A cysteine in a loop marks the site that this antibody Fv addresses on a DUF1488 family protein from Burkholderiales. Nearby lie a strand carrying a phenylalanine and an aspartate, and a helix studded with arginines. All structures and binding outcomes described here come from computational prediction, not from experiment.

Target sequence: MQFEECTEGPFRIYAGAVEAPLGEGYIAALVVRRIDDGTPRGAETFRDESLACGYRWGTARDAQFYAMRRARQIINRELSTNP

Starting heavy and light chains: VH: EVQLVESGGGLVQPGGSLRLSCAASGFTLSDYVMHWVRQATGKGLEWVSGIFDEDLQVYPDSVKGRFTISRENAKNSLYLQMNSLRAGDTAVYYCAREILEGFYYGHGMGVWGQGTTVTVSS VL: DIQMTQSPSTLSASVGDRVTITCRASQSVSYYLAWYQQKPGKAPKLLIYKASKLESGVPSRFSGSGSGTEFTLTISSLQPDDFATYYCKQSKRGVTFGQGTKVEIK

Folding the sequences together gives this model.
């Protein structure tokens, strides 16, 4: 499992690539947490460990990029609804 | 009112081509994950394509290389281009809209059209 | 490909019965499992998504449970409107439906 962790505003993003069984590429995975809610770990805003129904990316980097772009989309929508 | 209406089904010979359309109303089609699902008479459901964020197109092996999902935002419509048709492609074809859970798709097809019938026969 | 196997294939029941339908995956699908109801000549209707979450407008007598490879759909007290065919569907690795379970009047 390869994850990139970063912070954008009040959000913590875990954008990752899970190696598919038998070396058949990588599946994009994403967890987003909102850390400004007063709790020690923040609240999970989004989780999907099989983005695009388990689409197989050729590299871990491509899977991570897809996941990161989804994270920004989710964050933008979350801030519009719950500033 | 949210609706999906399929069209373009018909009779076609093996090896032929057909394009199915799905007109969406009551929502913006490009905001949702969309699918095509087919069902042969008296049989179960079979997923044949999905289109995800950034127009990422996904297919099972049974139709990969023969079918192409697409959408046209200006017409709020989804399409399925079917080439090299076989007798086994005979079915009712549904378009379906993925639900949203929060701000992303929820792994469920919550809105379905009435279906359009494709018959592949000589 | 992930194979989805439902049991039983056909089930006879009476109004008021507790009905349980099982879905088994050939490999883990985590919680990415949905249940659909279909009546003859109609499109499927979503009942349950992510194994146990009830879709809006679906009666509370429907419930889902399980994770990984084993899942169940339960109808706590069967109603006349519930005679239909039920499908499970995984979406962890592509999309695959089970073969269906027909619930018939006894």
């Amino acid at each position: 499992m390869q994850f990139e962790e970063c912070t954008e505003g009040p959000f913590r993003i875990y954008a990752g690539a899970v190696e598919a069984p038998l070396g058949e590429g990588y599946i994009a995975a994403l967890v987003v947490r909102r850390i400004d809610d007063g709790t020690p770990r923040g609240a999970e805003t989004f989780r999907d460990e099989s983005l695009a129904c388990g689409y197989r990316w050729g590299t871990a980097r491509d899977a991570q990029f897809y996941a990161m772009r989804r994270a920004r989309q989710i964050i933008n929508r979350e801030l519009s609804t719950n500033p | 009112e949210v609706q999906l209406v399929e069209s373009g089904g018909g009779l076609v010979q093996p090896g032929g081509s057909l394009r199915l359309s799905c007109a969406a109303s009551g929502f913006t089609l490009s905001d949702y994950v969309m699918h095509w699902v087919r069902q042969a008479t008296g049989k179960g459901l079979e997923w044949v394509s999905g289109i995800f964020d950034e127009d990422l197109q996904v297919y099972p092996d049974s139709v990969k290389g023969r079918f192409t999902i697409s959408r046209e935002n200006a017409k709020n419509s989804l399409y399925l281009q079917m080439n090299s048709l076989r007798a086994g492609d005979t079915a009712v074809y549904y378009c379906a809209r993925e639900i949203l859970e929060g701000f992303y798709y929820g792994h469920g097809m919550g809105v379905w059209g009435q279906g359009t019938t494709v018959t592949v026969s000589s | 490909d992930i194979q989805m196997t439902q049991s039983p294939s056909t089930l006879s029941a009476s109004v008021g019965d507790r009905v349980t339908i099982t879905c088994r995956a050939s490999q883990s699908v985590s919680y990415y499992l949905a249940w659909y109801q279909q009546k003859p000549g109609k499109a499927p209707k979503l009942l349950i998504y992510k194994a146990s979450k009830l879709e809006s407008g679906v009666p509370s007598r429907f419930s889902g449970s399980g994770s990984g490879t084993e899942f169940t759909l339960t109808i706590s007290s069967l109603q006349p409107d519930d005679f239909a065919t039920y499908y499970c569907k995984q979406s962890k690795r592509g999309v695959t439906f089970g073969q269906g379970t027909k619930v018939e009047i006894k």

Residues are numbered sequentially along each chain, without an antibody numbering scheme. In the starting model, heavy Phe52 and light Gly94 and Val95 gather around target Cys53. Heavy Asp53 and Glu54 pair with the arginines of the helix, while CDR-H3 reaches both helix and strand. Each mutant is made from, and compared with, the best design so far, called the working design.

The light S30N/Y31F mutant is predicted to bind more weakly than the starting design. In CDR-L1, light Ser30 only grazes target Glu49, and light Tyr31 only grazes target Arg47. The mutant cannot be placed on the target with confidence, so its contacts offer no explanation, and neither mutation can be singled out. Both are discarded.

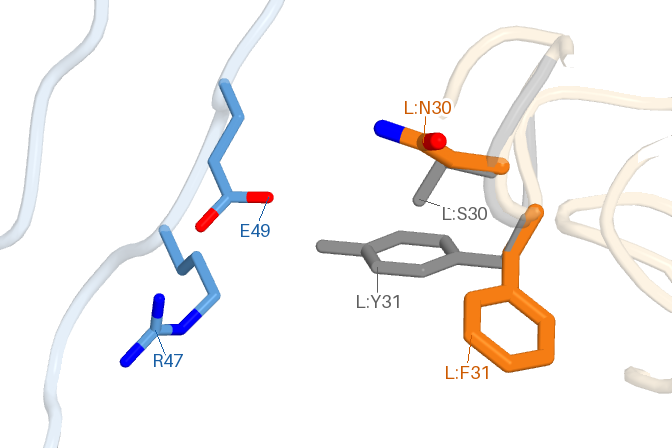
Light S30N/Y31F beside target Arg47 and Glu49, with old side chains in gray, new ones in orange and target residues in blue. Each close-up shows one of several predicted models, with close polar atoms joined by dashes; the text counts only contacts that most of the models share.

Light K92A, in CDR-L3, is favored by the calculation. Lysine and alanine both hydrogen-bond to target Ser50 through the main chain, so the long side chain is not needed for that contact. Light Arg93 stops resting against target Arg56. Removing a flexible, positive side chain near that arginine may help, although no new contact accounts for the gain. Light Ala92 enters the working design.

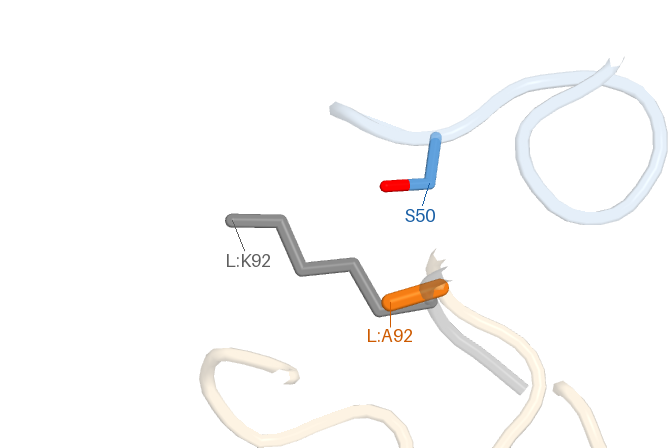
Light K92A and target Ser50.

Heavy D53E, in CDR-H2, leaves predicted binding essentially unchanged. In the working design, heavy Asp53 now only brushes target Tyr66 and Gln73. Glutamate, with the same charge and a longer reach, lies against target Arg70 and bonds through its backbone to target Tyr66. Neighboring heavy Glu54 also gains contacts with target Tyr66 and Gln73. These additions bring no net advantage, and the aspartate stays.

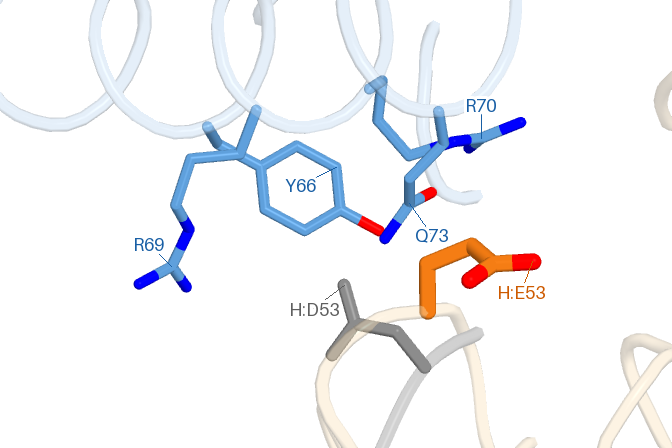
Heavy D53E with target Tyr66, Arg69, Arg70 and Gln73.

Heavy Y104N is predicted to strengthen binding. The tyrosine in CDR-H3 leans on target Phe46. Asparagine preserves that contact and adds a hydrogen bond to the backbone of target Arg47, while heavy Phe103 loses touch with target Thr81. A compact amide can pair with a strand's main chain, and it plausibly fits here better than a bulky ring. The mutation is carried forward.

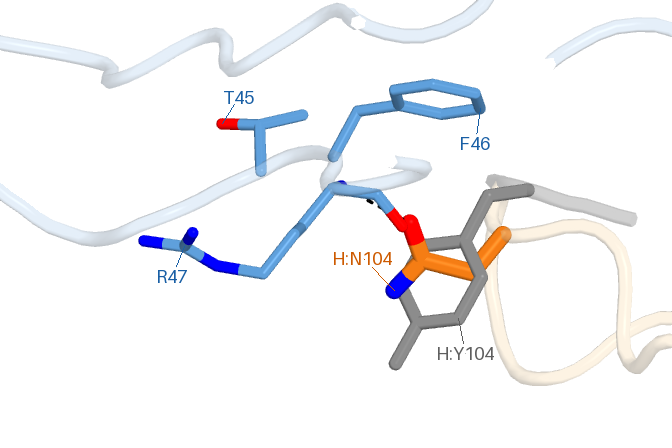
Heavy Y104N next to target Thr45, Phe46 and Arg47.

The combination of heavy F52I and light G94N scores far below the working design. Heavy Phe52, in CDR-H2, covers target Ala52 and Cys53, and light Gly94, in CDR-L3, makes a backbone-to-backbone hydrogen bond with the same cysteine. The mutant yields no reliable bound structure. A branched side chain in place of the ring, or any side chain in place of glycine, could disturb this close fit, but the two effects cannot be separated. Neither mutation is kept.

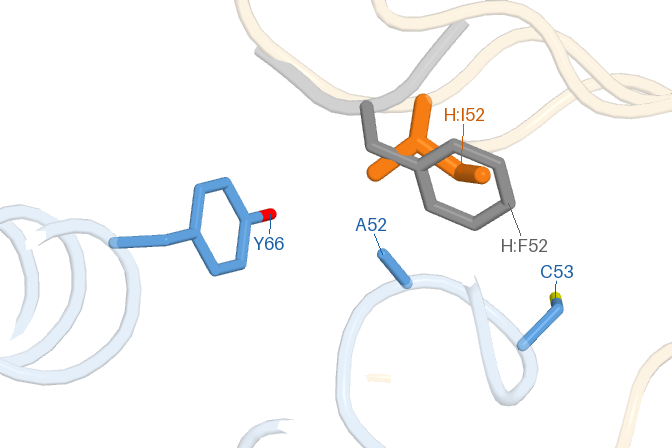
Heavy F52I with target Ala52, Cys53 and Tyr66.

Heavy F52Y is predicted to diminish binding. Tyrosine covers target Ala52 and Cys53 just as phenylalanine does, and the differences appear elsewhere. Heavy Asp53 and Phe103 gain contacts with target Tyr66 and Thr81, respectively, but heavy Asn104 loses its bond to target Arg47, and light Ser91 leaves target Cys53. The added hydroxyl may be hard to accommodate without shifting the interface. Phenylalanine remains.

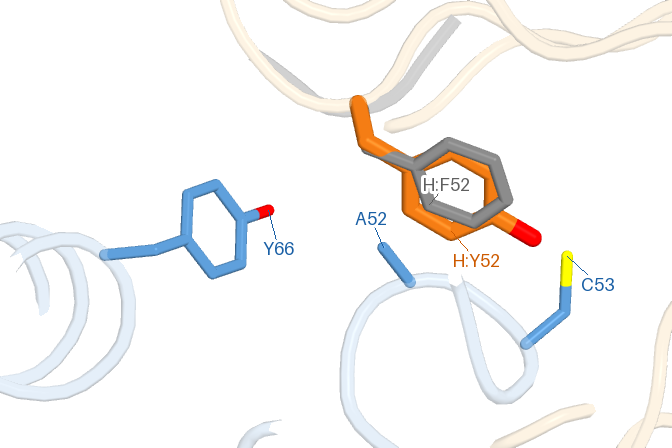
Heavy F52Y with target Ala52, Cys53 and Tyr66.

Heavy H107R together with light R93Q is strongly disfavored by the calculation. In CDR-H3, heavy His107 hydrogen-bonds to target Asp48; arginine forms a salt bridge there instead and bonds to the backbone of target Ser50. In CDR-L3, light Arg93 touches target Pro21 and pairs with target Glu24, despite the like charge of target Arg56 nearby. Glutamine gives up both contacts for a hydrogen bond to that arginine, and light Tyr32 no longer presses against target Glu49. Losing the bridge to target Glu24 may be costly, but either mutation could be responsible, and both are dropped.

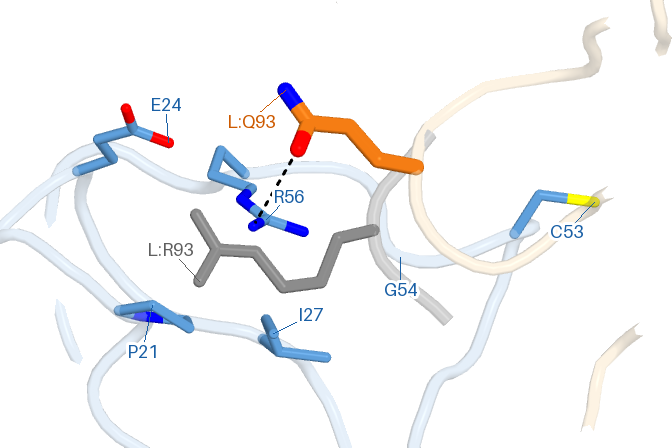
Light R93Q among target Pro21, Glu24, Ile27, Cys53, Gly54 and Arg56.

Heavy N104R scores below the working design. Arginine still touches target Phe46, but its hydrogen bond goes to the backbone of target Thr45 in place of Arg47. Heavy Glu54 gains a salt bridge with target Arg69. Since both tyrosine and arginine fare worse than asparagine, a backbone bond alone seems insufficient, and small size may be what matters. Heavy Asn104 is retained.

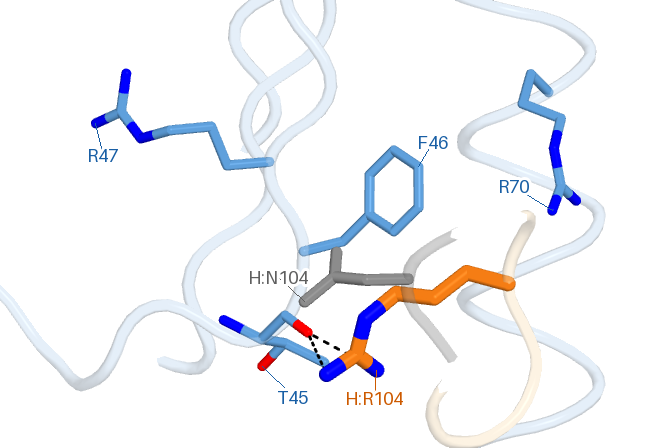
Heavy N104R with target Thr45, Phe46, Arg47 and Arg70.

The heavy Y32D/Y105Q mutant is predicted to bind more tightly. Heavy Tyr32, in CDR-H1, has no consistent partner, whereas aspartate forms a salt bridge with target Arg77. In CDR-H3, glutamine keeps the hydrogen bond that heavy Tyr105 now makes to target Arg70, and it settles against target Ile74.

The surroundings adjust as well. The backbone of heavy Asp31 bonds to target Arg70, heavy Asp53 pairs with target Arg69, and heavy Phe103 trades target Arg77 for Phe11. The bonds from heavy Asn104 to target Arg47 and from light Ala92 to target Ser50 disappear. An acid and a slender amide appear well suited to this basic helix, though their separate contributions are unknown. Both join the working design.

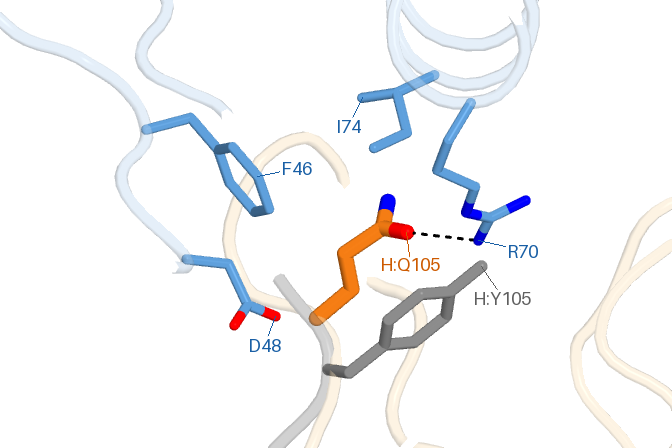
Heavy Y105Q with target Phe46, Asp48, Arg70 and Ile74.

Heavy D31H/L100D is predicted to weaken binding. Histidine in CDR-H1 loses the backbone bond of heavy Asp31 to target Arg70 and finds no lasting replacement. In CDR-H3, heavy Leu100 only skims target Arg77, and aspartate forms a salt bridge with it. However, heavy Asp32 loses its own bridge to that arginine, so the pairing has merely changed hands. Heavy Asp53 also switches from target Arg69 to Arg70, and heavy Phe103 leaves target Phe11. The cost cannot be assigned to either mutation, and the pair is set aside.

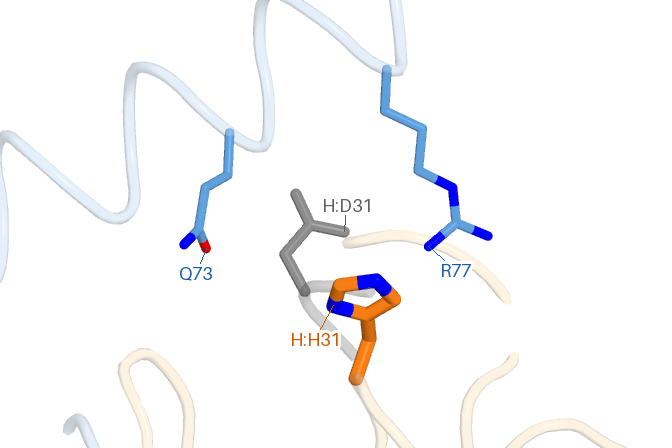
Heavy D31H near target Gln73 and Arg77.

Heavy L100R is disfavored by the calculation. Unlike leucine, arginine places a positive charge close to target Arg70 and Arg77. Heavy Asp31 and Asp32 lose their bonds to those residues, and heavy Asp53 again moves from target Arg69 to Arg70. Repulsion is a likely cause. Since the mutant carrying an acid here also loses the heavy Asp32 bridge, a neutral residue may best leave this network undisturbed. Leucine stays.

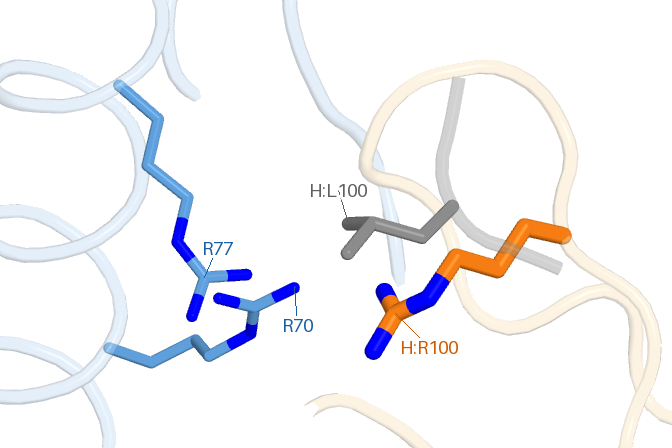
Heavy L100R facing target Arg70 and Arg77.

Heavy V33I with light Y32I is predicted to bind much more weakly. In CDR-H1, isoleucine makes fuller contact with target Arg70 than heavy Val33 does. In CDR-L1, light Tyr32 hydrogen-bonds to the backbone of target Glu49 and lies over target Ser50; isoleucine cannot make that bond and scarcely reaches the serine. Light Ser91 also loses its backbone bond to target Ser50. These losses suggest a problem on the light chain, without clearing the heavy mutation. Neither is adopted.

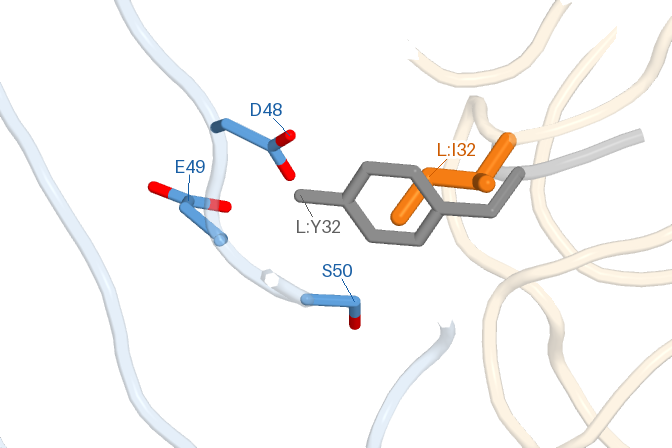
Light Y32I with target Asp48, Glu49 and Ser50.

Light Y32Q, made alone, is predicted to diminish binding. Glutamine keeps contact with target Ser50 but, though polar, does not bond to the backbone of target Glu49. CDR-H3 gains contacts with target Glu44, Phe46 and Asp48, while heavy Phe103 withdraws from target Phe11, Ile74 and Glu78. Both replacements of light Tyr32 thus lose the same hydrogen bond, suggesting that the reach of the ring and its hydroxyl matters. The tyrosine is kept.

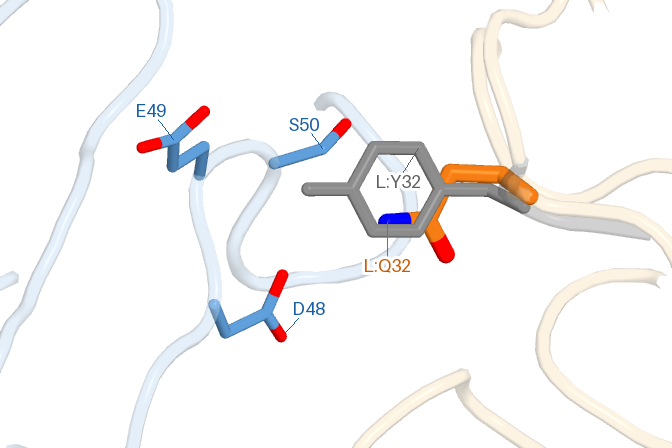
Light Y32Q with target Asp48, Glu49 and Ser50.

Heavy F52L scores about level with the working design. Leucine touches target Ala52 but gives up target Cys53, and heavy Asp53 gains a hydrogen bond to target Tyr66. An aromatic ring therefore seems dispensable here. The result casts some suspicion on light G94N in the earlier double mutant, although leucine and isoleucine differ in shape. With nothing gained, phenylalanine remains.

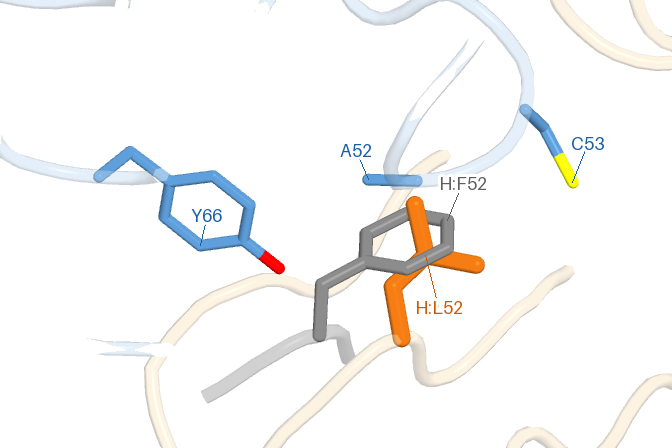
Heavy F52L with target Ala52, Cys53 and Tyr66.

Heavy G106A makes no appreciable difference to predicted binding. Neither glycine nor alanine holds a contact with the target from this CDR-H3 position. The loop apparently tolerates the methyl group, and the working design is left as it is.

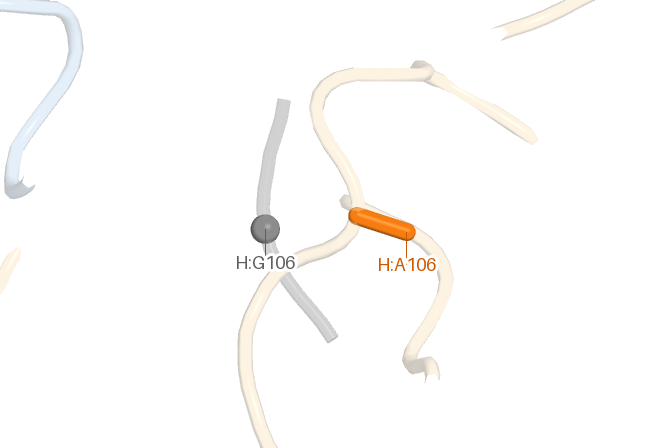
Heavy G106A, with no target residue close enough to be drawn.

Light Q27L, in CDR-L1, is neutral in the calculation. Glutamine and leucine both sit at the very edge of contact with target Leu22. A hydrophobic match probably offers little when the side chains hardly meet, and the mutation is not carried forward.

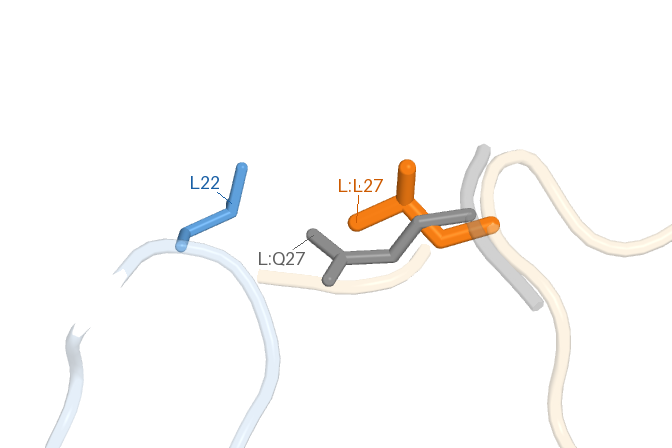
Light Q27L and target Leu22.

The best design overall carries heavy Y32D/Y104N/Y105Q and light K92A. It is predicted to bind much more tightly than the starting design, and its interface is modeled with confidence.

Final heavy and light chains: VH: EVQLVESGGGLVQPGGSLRLSCAASGFTLSDDVMHWVRQATGKGLEWVSGIFDEDLQVYPDSVKGRFTISRENAKNSLYLQMNSLRAGDTAVYYCAREILEGFNQGHGMGVWGQGTTVTVSS VL: DIQMTQSPSTLSASVGDRVTITCRASQSVSYYLAWYQQKPGKAPKLLIYKASKLESGVPSRFSGSGSGTEFTLTISSLQPDDFATYYCKQSARGVTFGQGTKVEIK

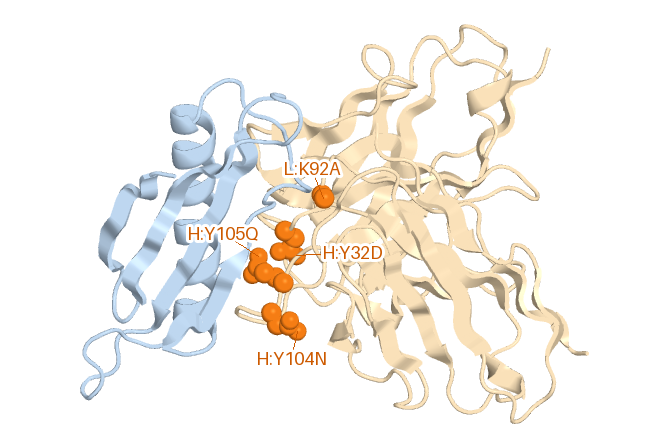
The whole final complex, with the target in pale blue, the binder in pale orange and side chains that differ from the start as orange spheres.

Along the target's basic helix, the predictions favor acidic and neutral polar partners: heavy Asp53 for target Arg69, heavy Asp31 and Gln105 for target Arg70, and heavy Asp32 for target Arg77. Hydrophobic contact comes from heavy Phe103, against target Phe11, Phe46, Ile74 and Ile75, and from heavy Leu56, against target Tyr55, Trp57 and Tyr66. Small, uncharged side chains are preferred at heavy position 104 and light position 92.

Around the cysteine loop, the predictions favor phenylalanine or leucine at heavy position 52 and tyrosine at light position 32, where it reaches the backbone of target Glu49. Light Gly94 against target Cys53, light Arg93 against target Glu24 and heavy His107 against target Asp48 are prudent to keep, although each was changed only as part of a pair. The calculations argue against arginine at heavy positions 100 and 104, a hydroxyl on heavy Phe52, and new contacts that come at the expense of existing ones.